User: What is the target?

Expert: It is a bacterial aldoketomutase, possibly just one domain of the protein.

User: Here is the target sequence: MTNHMGAVGIAVSDLDRSVDFYTRVLGMTVLTTFELPHMDEAVVGWGRRGAAVVLMRYTDGSDPTTRDLPVKLVLYLDDPVAAADRIRAEGLPIEREPAPVPQLGGAVVGFAKDPDGYTLELLESPDATS

And here is the starting design, an 84-residue minibinder: MTEAELEAEIQKAANEEHQGIFETILQNGVKDEKQELEIKEQIAAVLRKYGALNPDLDVEWAADIIFEVMLGLYYDIKFNSSLN

Here is the predicted structure of the unmutated complex.
Amino acid sequence: MTNHMGAVGIAVSDLDRSVDFYTRVLGMTVLTTFELPHMDEAVVGWGRRGAAVVLMRYTDGSDPTTRDLPVKLVLYLDDPVAAADRIRAEGLPIEREPAPVPQLGGAVVGFAKDPDGYTLELLESPDATS
Amino acid sequence: MTEAELEAEIQKAANEEHQGIFETILQNGVKDEKQELEIKEQIAAVLRKYGALNPDLDVEWAADIIFEVMLGLYYDIKFNSSLN
């Protein structure tokens, strides 16, 4: 299989805040950053597989973060409950507490928001073992 | 200097080396697949040089991601400006 998604870009209103959230709270790492005339970017990810997230802070006076667009990031986590606890500790919304869903074979599913209001779907990783 | 301050300085150095590689792509483009592989290896070499920051990192995966972002940015800058 040769098709893949390399990265998904999302606009953020405060690059340092978003980098701190995605790294310290979600456990990602910064792969690199870019400085461009009209924006600064940080590329973050967990460092193994899947797509990376490009955090894009526009610096040209535009502010594409002003719309309430229905964007969802689906995150497979070792411990969605612990992630939700950390997100809550940051003062961010937990839209649905992670809990087993019988219709999904008991898989844990939760929802939260990132610092810019993007929806985070918190799923139990299939590689997680308790 | 604290351990956190040292890690931040190391990350900054790695990012600056990657920024330099990107600026070279902006100036010269990417000619062919051989040059693409050479650039990916340069990106990976920076990741290995500063590897203490991310000891579990799949360097090949990360270099591919970083290169793909660089190339997308290059095309966006180069061809969107020429279309206007």

Where does it sit?

Expert: It lies across the target's strand residues Thr29 to Leu36 and nearby loops, including Trp46 to Ala51. The binder contributes helix 1, helix 3 and the loop before helix 3. All structures and binding outcomes here come from computer prediction, not measurement.

User: The first variant makes two mutations in the binder's helix 3, W61Y and I65R. Trp61 lies against target Leu31 and Gly47 to Arg49, hydrogen-bonding to the Gly50 backbone. Ile65 touches target Gly6 and Leu31. What happens?

Expert: Predicted affinity rises, and both mutations carry forward. Tyr61 follows the target loop, bonding to the backbones of Arg49 and Gly50. Arg65 hydrogen-bonds to target His4 and rests against Gly6 and Ala52. Polar groups probably suit these loops, though the credit cannot be divided.

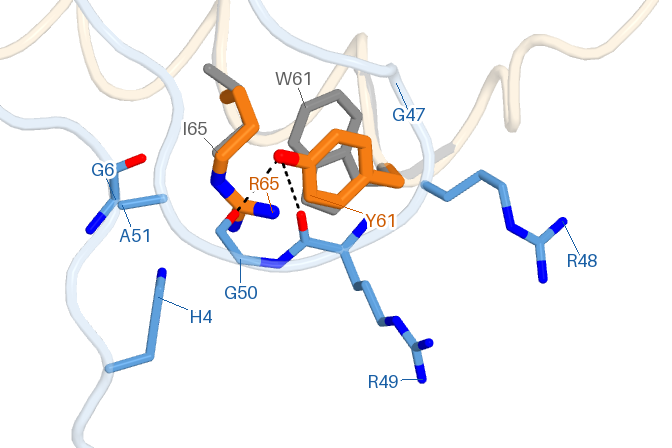
W61Y and I65R near target His4, Gly6 and Gly47 to Ala51, with old side chains gray, new ones orange and target residues blue. Throughout, dashed lines are the polar contacts of just the one model drawn; the text goes by what most predictions agree on, which may be fewer bonds.

User: What about L47I with V69A? Leu47, in helix 2, grazes target Leu31, while Val69, in helix 3, contacts target Phe34 and Val43.

Expert: This ranks far worse than the best design so far. Ile47 has no stable contact, and Ala69 keeps Phe34 but loses Val43. Alanine may underfill this hydrophobic patch, though L47I could contribute.

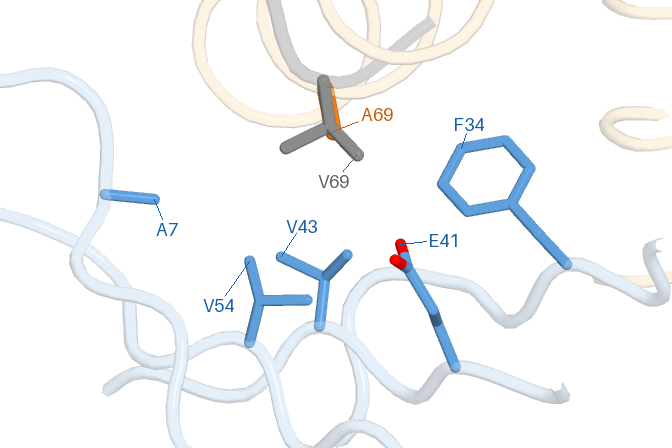
V69A beside target Phe34, Val43 and Val54.

User: And Q19S with D32V? Gln19, in helix 1, hydrogen-bonds to the backbone of target Glu35. The binder's loop residue Asp32 has no lasting target contact.

Expert: The pair is predicted to impair binding greatly, and the binder cannot be placed reliably. Serine may be too short to reach the strand, or valine may disturb the binder's loop.

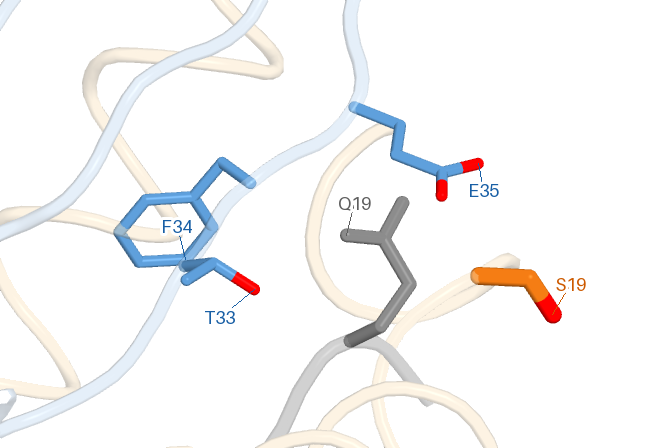
Q19S near target Thr33 to Glu35, with the variant overlaid on the earlier design's pose.

User: Take H18Y alone. His18, in helix 1, leans on target Thr32 and hydrogen-bonds to it.

Expert: Predicted affinity falls sharply, and no dependable binding arrangement emerges. The larger tyrosine ring plausibly does not fit against the strand.

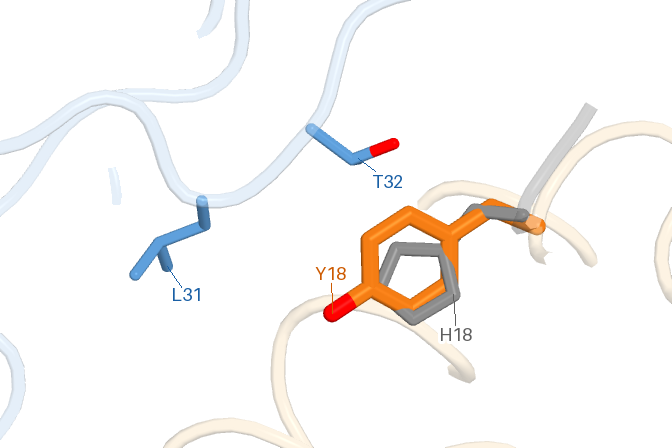
H18Y beside target Leu31 and Thr32.

User: How do E68T and L73F fare, both in helix 3? Glu68 hydrogen-bonds to target His4, and Leu73 touches target Phe34, Leu36 and Glu41.

Expert: They rank much worse. Phe73 keeps those contacts and adds target Met39, but Thr68 loses His4 and only brushes Gly6. The lost hydrogen bond is a plausible cause, although the bulkier ring may also hurt.

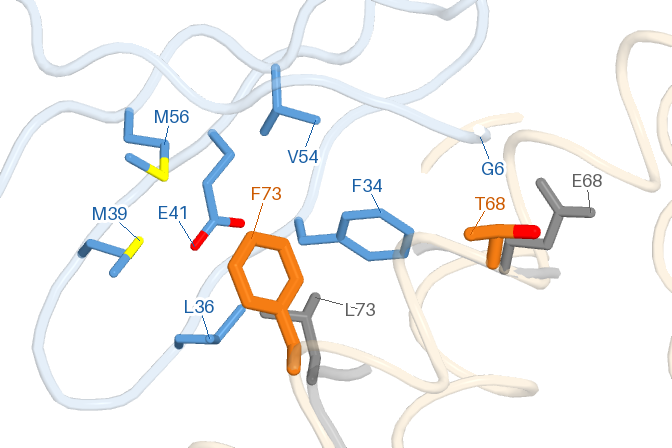
L73F and E68T with target Gly6, Phe34, Leu36, Met39 and Glu41.

User: Suppose Q11N comes with E68R. Gln11, in helix 1, rests on target Val30, and Glu68 has its His4 bond.

Expert: A large drop in affinity is predicted. Asn11 makes no consistent contact, and Arg68 hardly reaches His4. The binder's Arg65 also loses its His4 bond, turning to the target's Gly50 backbone. Neighboring arginines may repel each other, though Q11N's share is unknown.

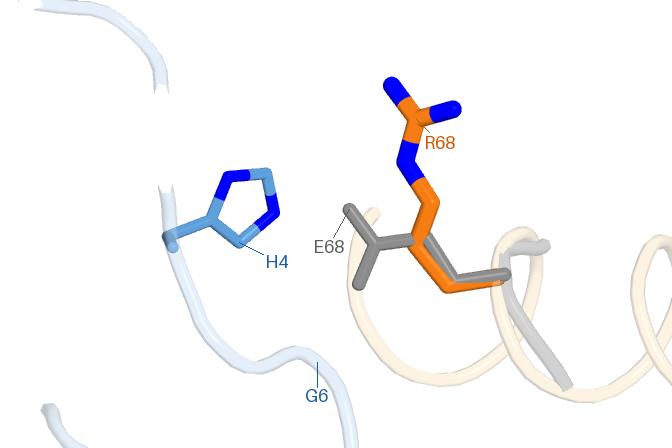
E68R near target His4 and Gly6.

User: What does F22L do? Phe22, in helix 1, sits against target Phe34 and Leu36.

Expert: It is predicted to improve binding and joins the best design so far. Leu22 touches only Phe34, so the contacts alone don't explain the gain. Perhaps a smaller hydrophobic side chain lets the helix settle more comfortably.

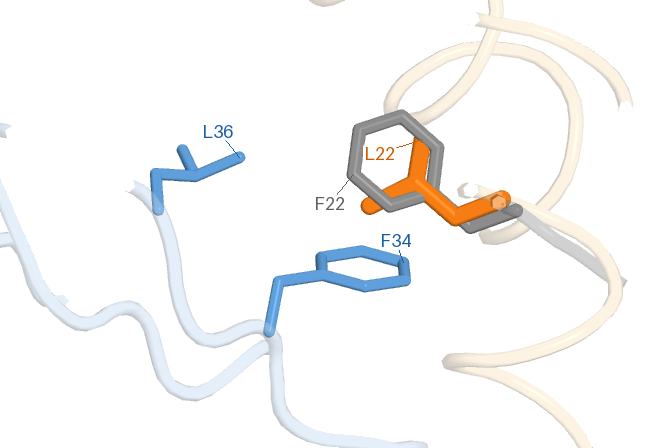
F22L beside target Phe34 and Leu36.

User: Consider L57M with R65A. The binder's loop residue Leu57 touches target Gly47, and Arg65 contacts target His4, Gly6 and Ala52.

Expert: The variant ranks far worse. Met57 only skims target Thr29, Leu31 and Gly47, while Ala65 scarcely meets Ala52. The binder's Tyr61 also loses its Arg49 backbone bond. Removing arginine's reach and hydrogen bonding probably matters, but methionine may share the blame.

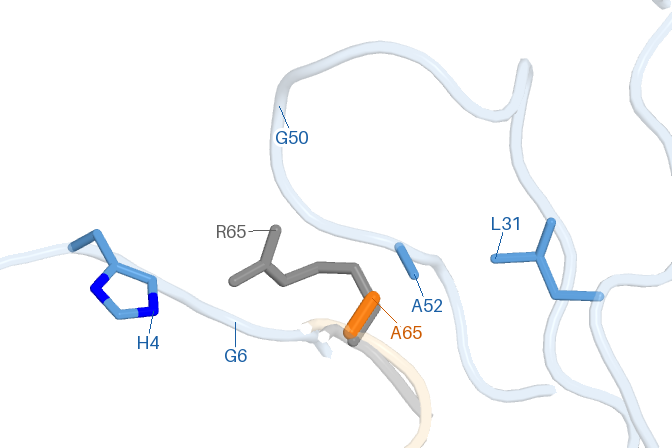
R65A with target His4, Gly6 and Ala52.

User: How about I66L with L73R? Ile66, in helix 3, covers target Leu31 and Thr32. Leu73 currently touches target Phe34 and Leu36.

Expert: Predicted affinity is about unchanged, so neither is kept. Leu66 adds target Val43. Arg73 leaves Phe34, touches Leu36 and Met39, and forms a salt bridge with target Glu41. The cost of stripping water from those charges may offset their attraction.

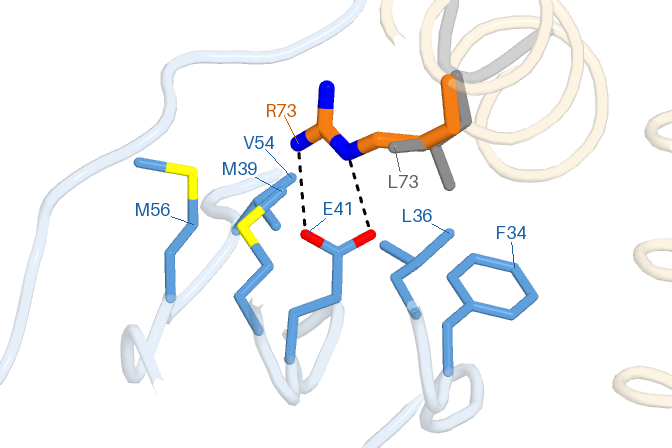
L73R among target Phe34, Leu36, Met39 and Glu41.

User: And L57N with L73D? Leu57 lies against target Gly47, and Leu73 against Phe34 and Leu36.

Expert: This ranks better, and both mutations carry forward. Asn57 keeps Gly47 and hydrogen-bonds to target Thr29 and the Trp46 backbone. Asp73 touches Leu36 but sits near the like-charged Glu41, which hardly explains a gain. Elsewhere, the binder's Leu53 and Ala62 meet target Leu31, and its Leu83 meets His38. The new bonds or this reseating may help, but neither mutation is isolated.

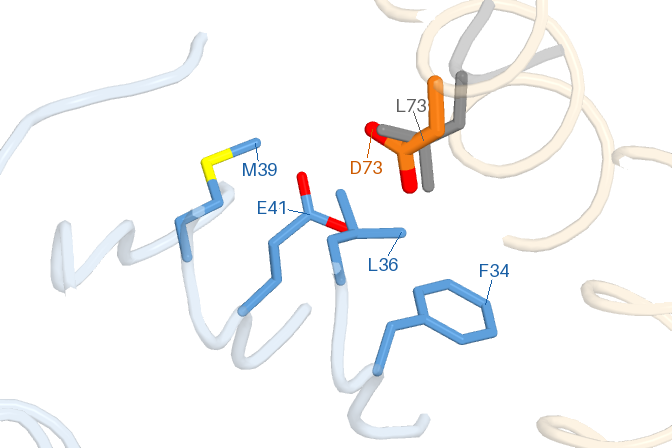
L73D near target Phe34, Leu36 and Glu41.

User: What follows from R65N with L83R? Arg65 bonds to target His4, and Leu83, near the binder's C-terminus, touches target His38.

Expert: Predicted affinity falls. Asn65 contacts target Leu31 and Ala52 but misses His4, probably because it is too short. Arg83 keeps only a glancing contact with His38, which may add to the loss.

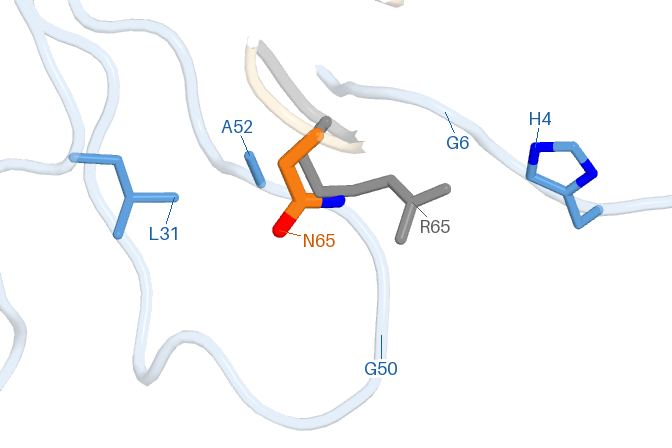
R65N with target His4, Leu31 and Ala52.

User: Take H18Q with N57L. His18 hydrogen-bonds to target Thr32, and Asn57 to target Thr29 and the Trp46 backbone.

Expert: The ranking holds about level, and the best design so far stays. Gln18 still touches Thr32 and Leu57 touches Gly47, but those hydrogen bonds are gone. They therefore seem dispensable, which cautions against crediting Asn57 for the earlier gain.

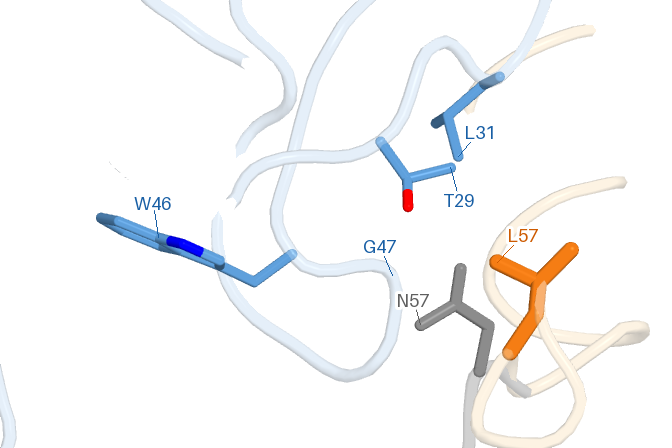
N57L beside target Thr29, Trp46 and Gly47.

User: What about R65Y alone, replacing the arginine that reaches target His4, Gly6 and Ala52?

Expert: It is predicted to impair binding severely. Tyr65 spreads over target Gly6, Leu31 and Gly50 to Ala52, bonding to the Gly50 backbone, but loses His4. The binder's Asn57, Tyr61 and Ala62 all give up contacts, suggesting the ring crowds its neighbors. This single mutation shows that position 65 matters in the predictions.

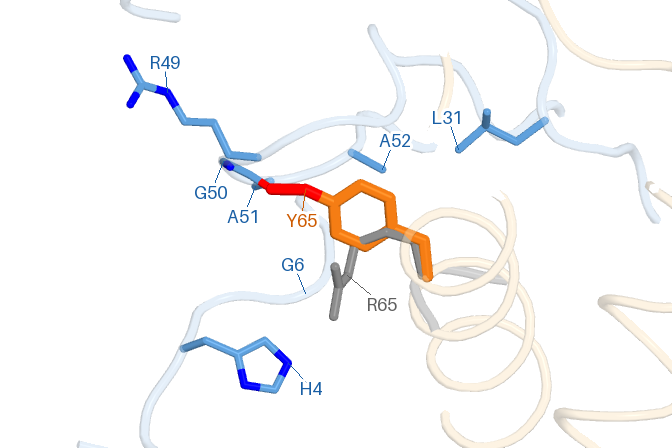
R65Y with target His4, Gly6, Leu31 and Gly50 to Ala52.

User: How does N15D with N57S compare? Asn15, in helix 1, touches target Thr32 and hydrogen-bonds to Thr33. Asn57 bonds to target Thr29 and Trp46.

Expert: Predicted binding is much the same, and neither is adopted. Asp15 hydrogen-bonds to both threonines, while Ser57 retains only contact with target Gly47. The effects may cancel, or both positions may be tolerant.

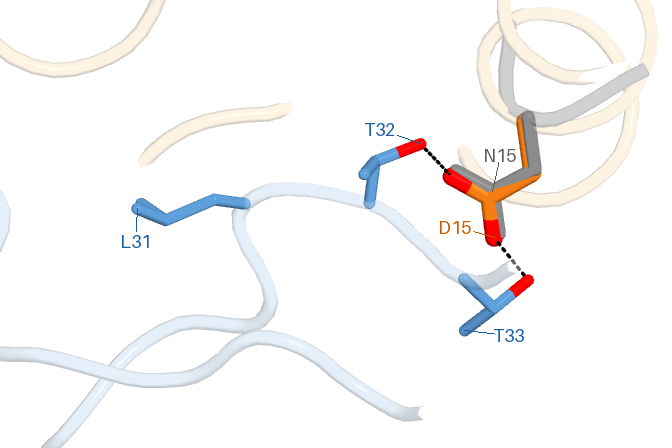
N15D beside target Thr32 and Thr33.

User: And R65T with D73F? Arg65 bonds to target His4, and Asp73 touches target Leu36, close to Glu41.

Expert: Predicted affinity falls steeply. Thr65 reaches only target Leu31, while Phe73 contacts Phe34, Leu36 and Glu41. Losing arginine is a likely cause, although the other variant containing Phe73 also ranks far worse.

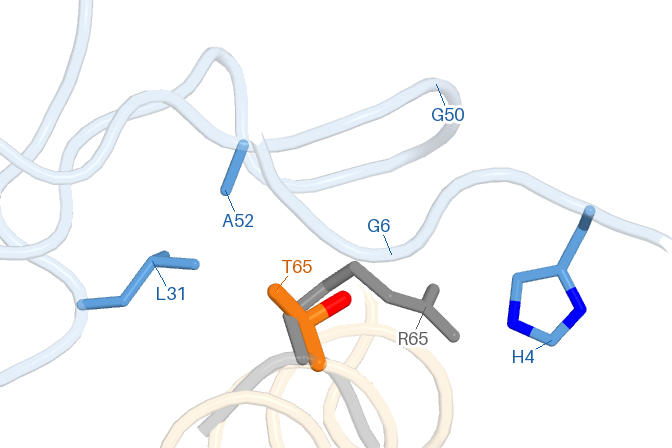
R65T with target His4, Gly6 and Leu31.

User: Suppose E68A comes with D73R. Glu68 bonds to target His4, and Asp73 lies by target Leu36 and Glu41.

Expert: That ranks worse. Arg73 forms the Glu41 salt bridge, but Ala68 just grazes target Gly6, and the binder's Arg65 trades His4 for the Gly6 and Gly50 backbones. Glu68 may help hold Arg65 in place, though giving up Asp73 could also cost something.

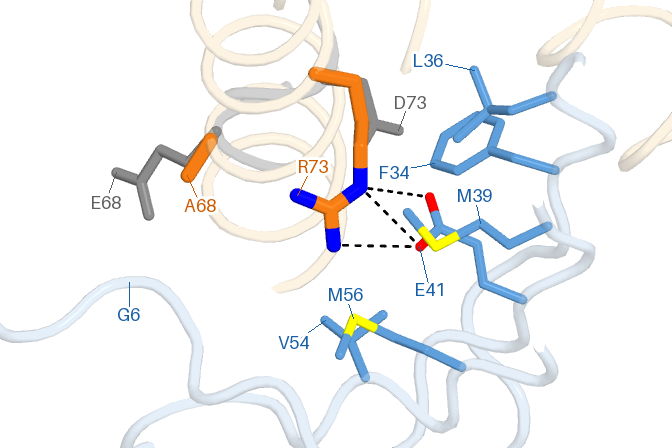
D73R and E68A with target Gly6, Leu36, Met39 and Glu41.

User: What do L53E and V69M do? The binder's loop residue Leu53 touches target Leu31, and Val69 nestles among target Phe34, Val43 and Val54.

Expert: They are predicted to impair binding heavily, leaving the binder's placement uncertain. Glutamate brings charge to a hydrophobic contact, and methionine may overfill valine's space. Either could be responsible.

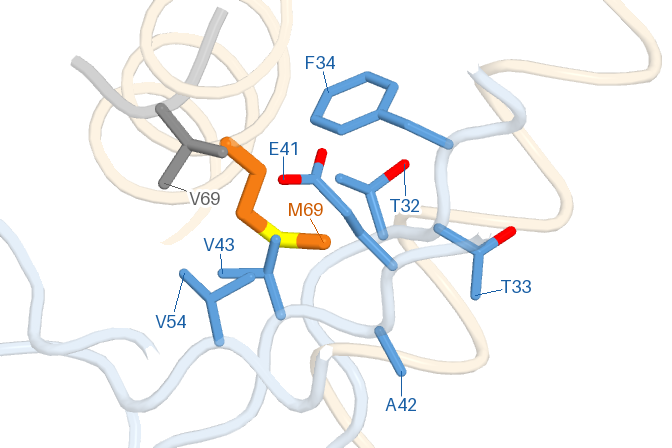
V69M near target Phe34, Val43 and Val54, with the variant overlaid on the earlier design's pose.

User: How about I77V with L83Y? Ile77, in helix 3, lightly brushes target Leu36 to His38, and Leu83 rests on His38.

Expert: Predicted affinity hardly moves, so neither is kept. Val77 skims Leu36 and Pro37, and Tyr83 has no persistent contact. This edge of the interface probably contributes little.

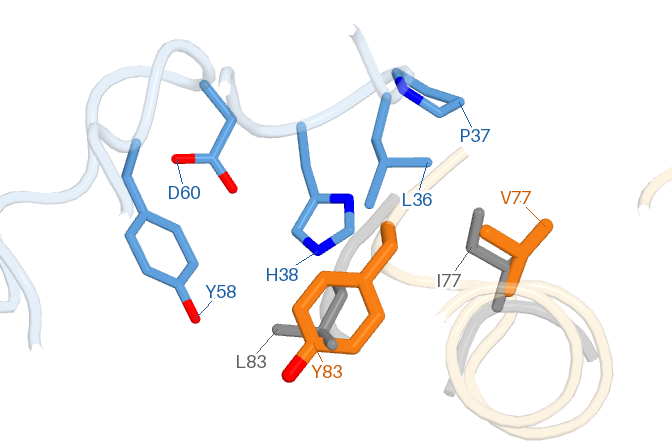
I77V and L83Y near target Leu36, Pro37 and His38.

User: Which design is best overall?

Expert: The one carrying F22L, L57N, W61Y, I65R and L73D. It ranks far better than the start, and its interface is predicted with confidence.

Its sequence is: MTEAELEAEIQKAANEEHQGILETILQNGVKDEKQELEIKEQIAAVLRKYGALNPDNDVEYAADRIFEVMLGDYYDIKFNSSLN

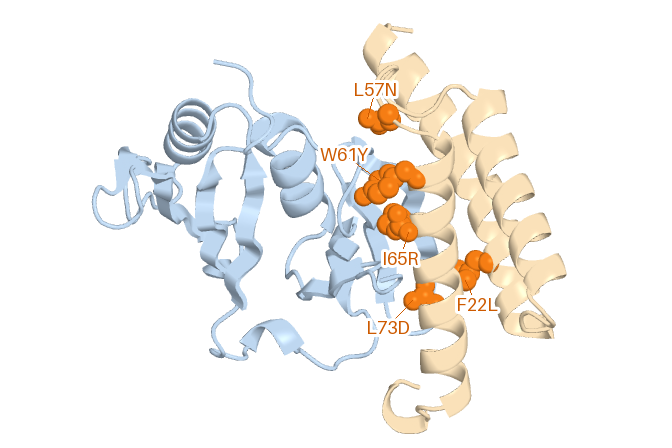
The whole final complex, with the target pale blue, the binder pale orange and side chains that differ from the start as orange spheres.

User: What does this target want from a binder?

Expert: The predictions favor a hydrophobic center with well-placed polar groups around it. The binder's Leu22, Ile66, Val69 and Met70 cover the patch formed by target Leu31, Phe34 and Val43. Leucine beats phenylalanine at 22, and valine appears the best fit tried at 69, though its replacements come paired with other mutations.

Beside the target's loops, they favor long, charged Arg65 and Glu68, both bonding to His4. Every variant replacing either ranks worse. The binder's Tyr61 and the backbone of its Asp58 hold the target's Gly47 to Gly50 loop. Along the strand, polar residues at binder positions 15, 18 and 19 meet target Thr32, Thr33 and the Glu35 backbone. Binder positions 57, 77 and 83 look more forgiving, and a salt bridge from 73 brings no evident benefit.

The clearest thing to avoid is tyrosine at 18 or 65. Short side chains at 19, 65 or 68, charge at 53 and phenylalanine at 73 also look unfavorable, on evidence from paired mutations. Extra contacts alone do not ensure better predicted binding.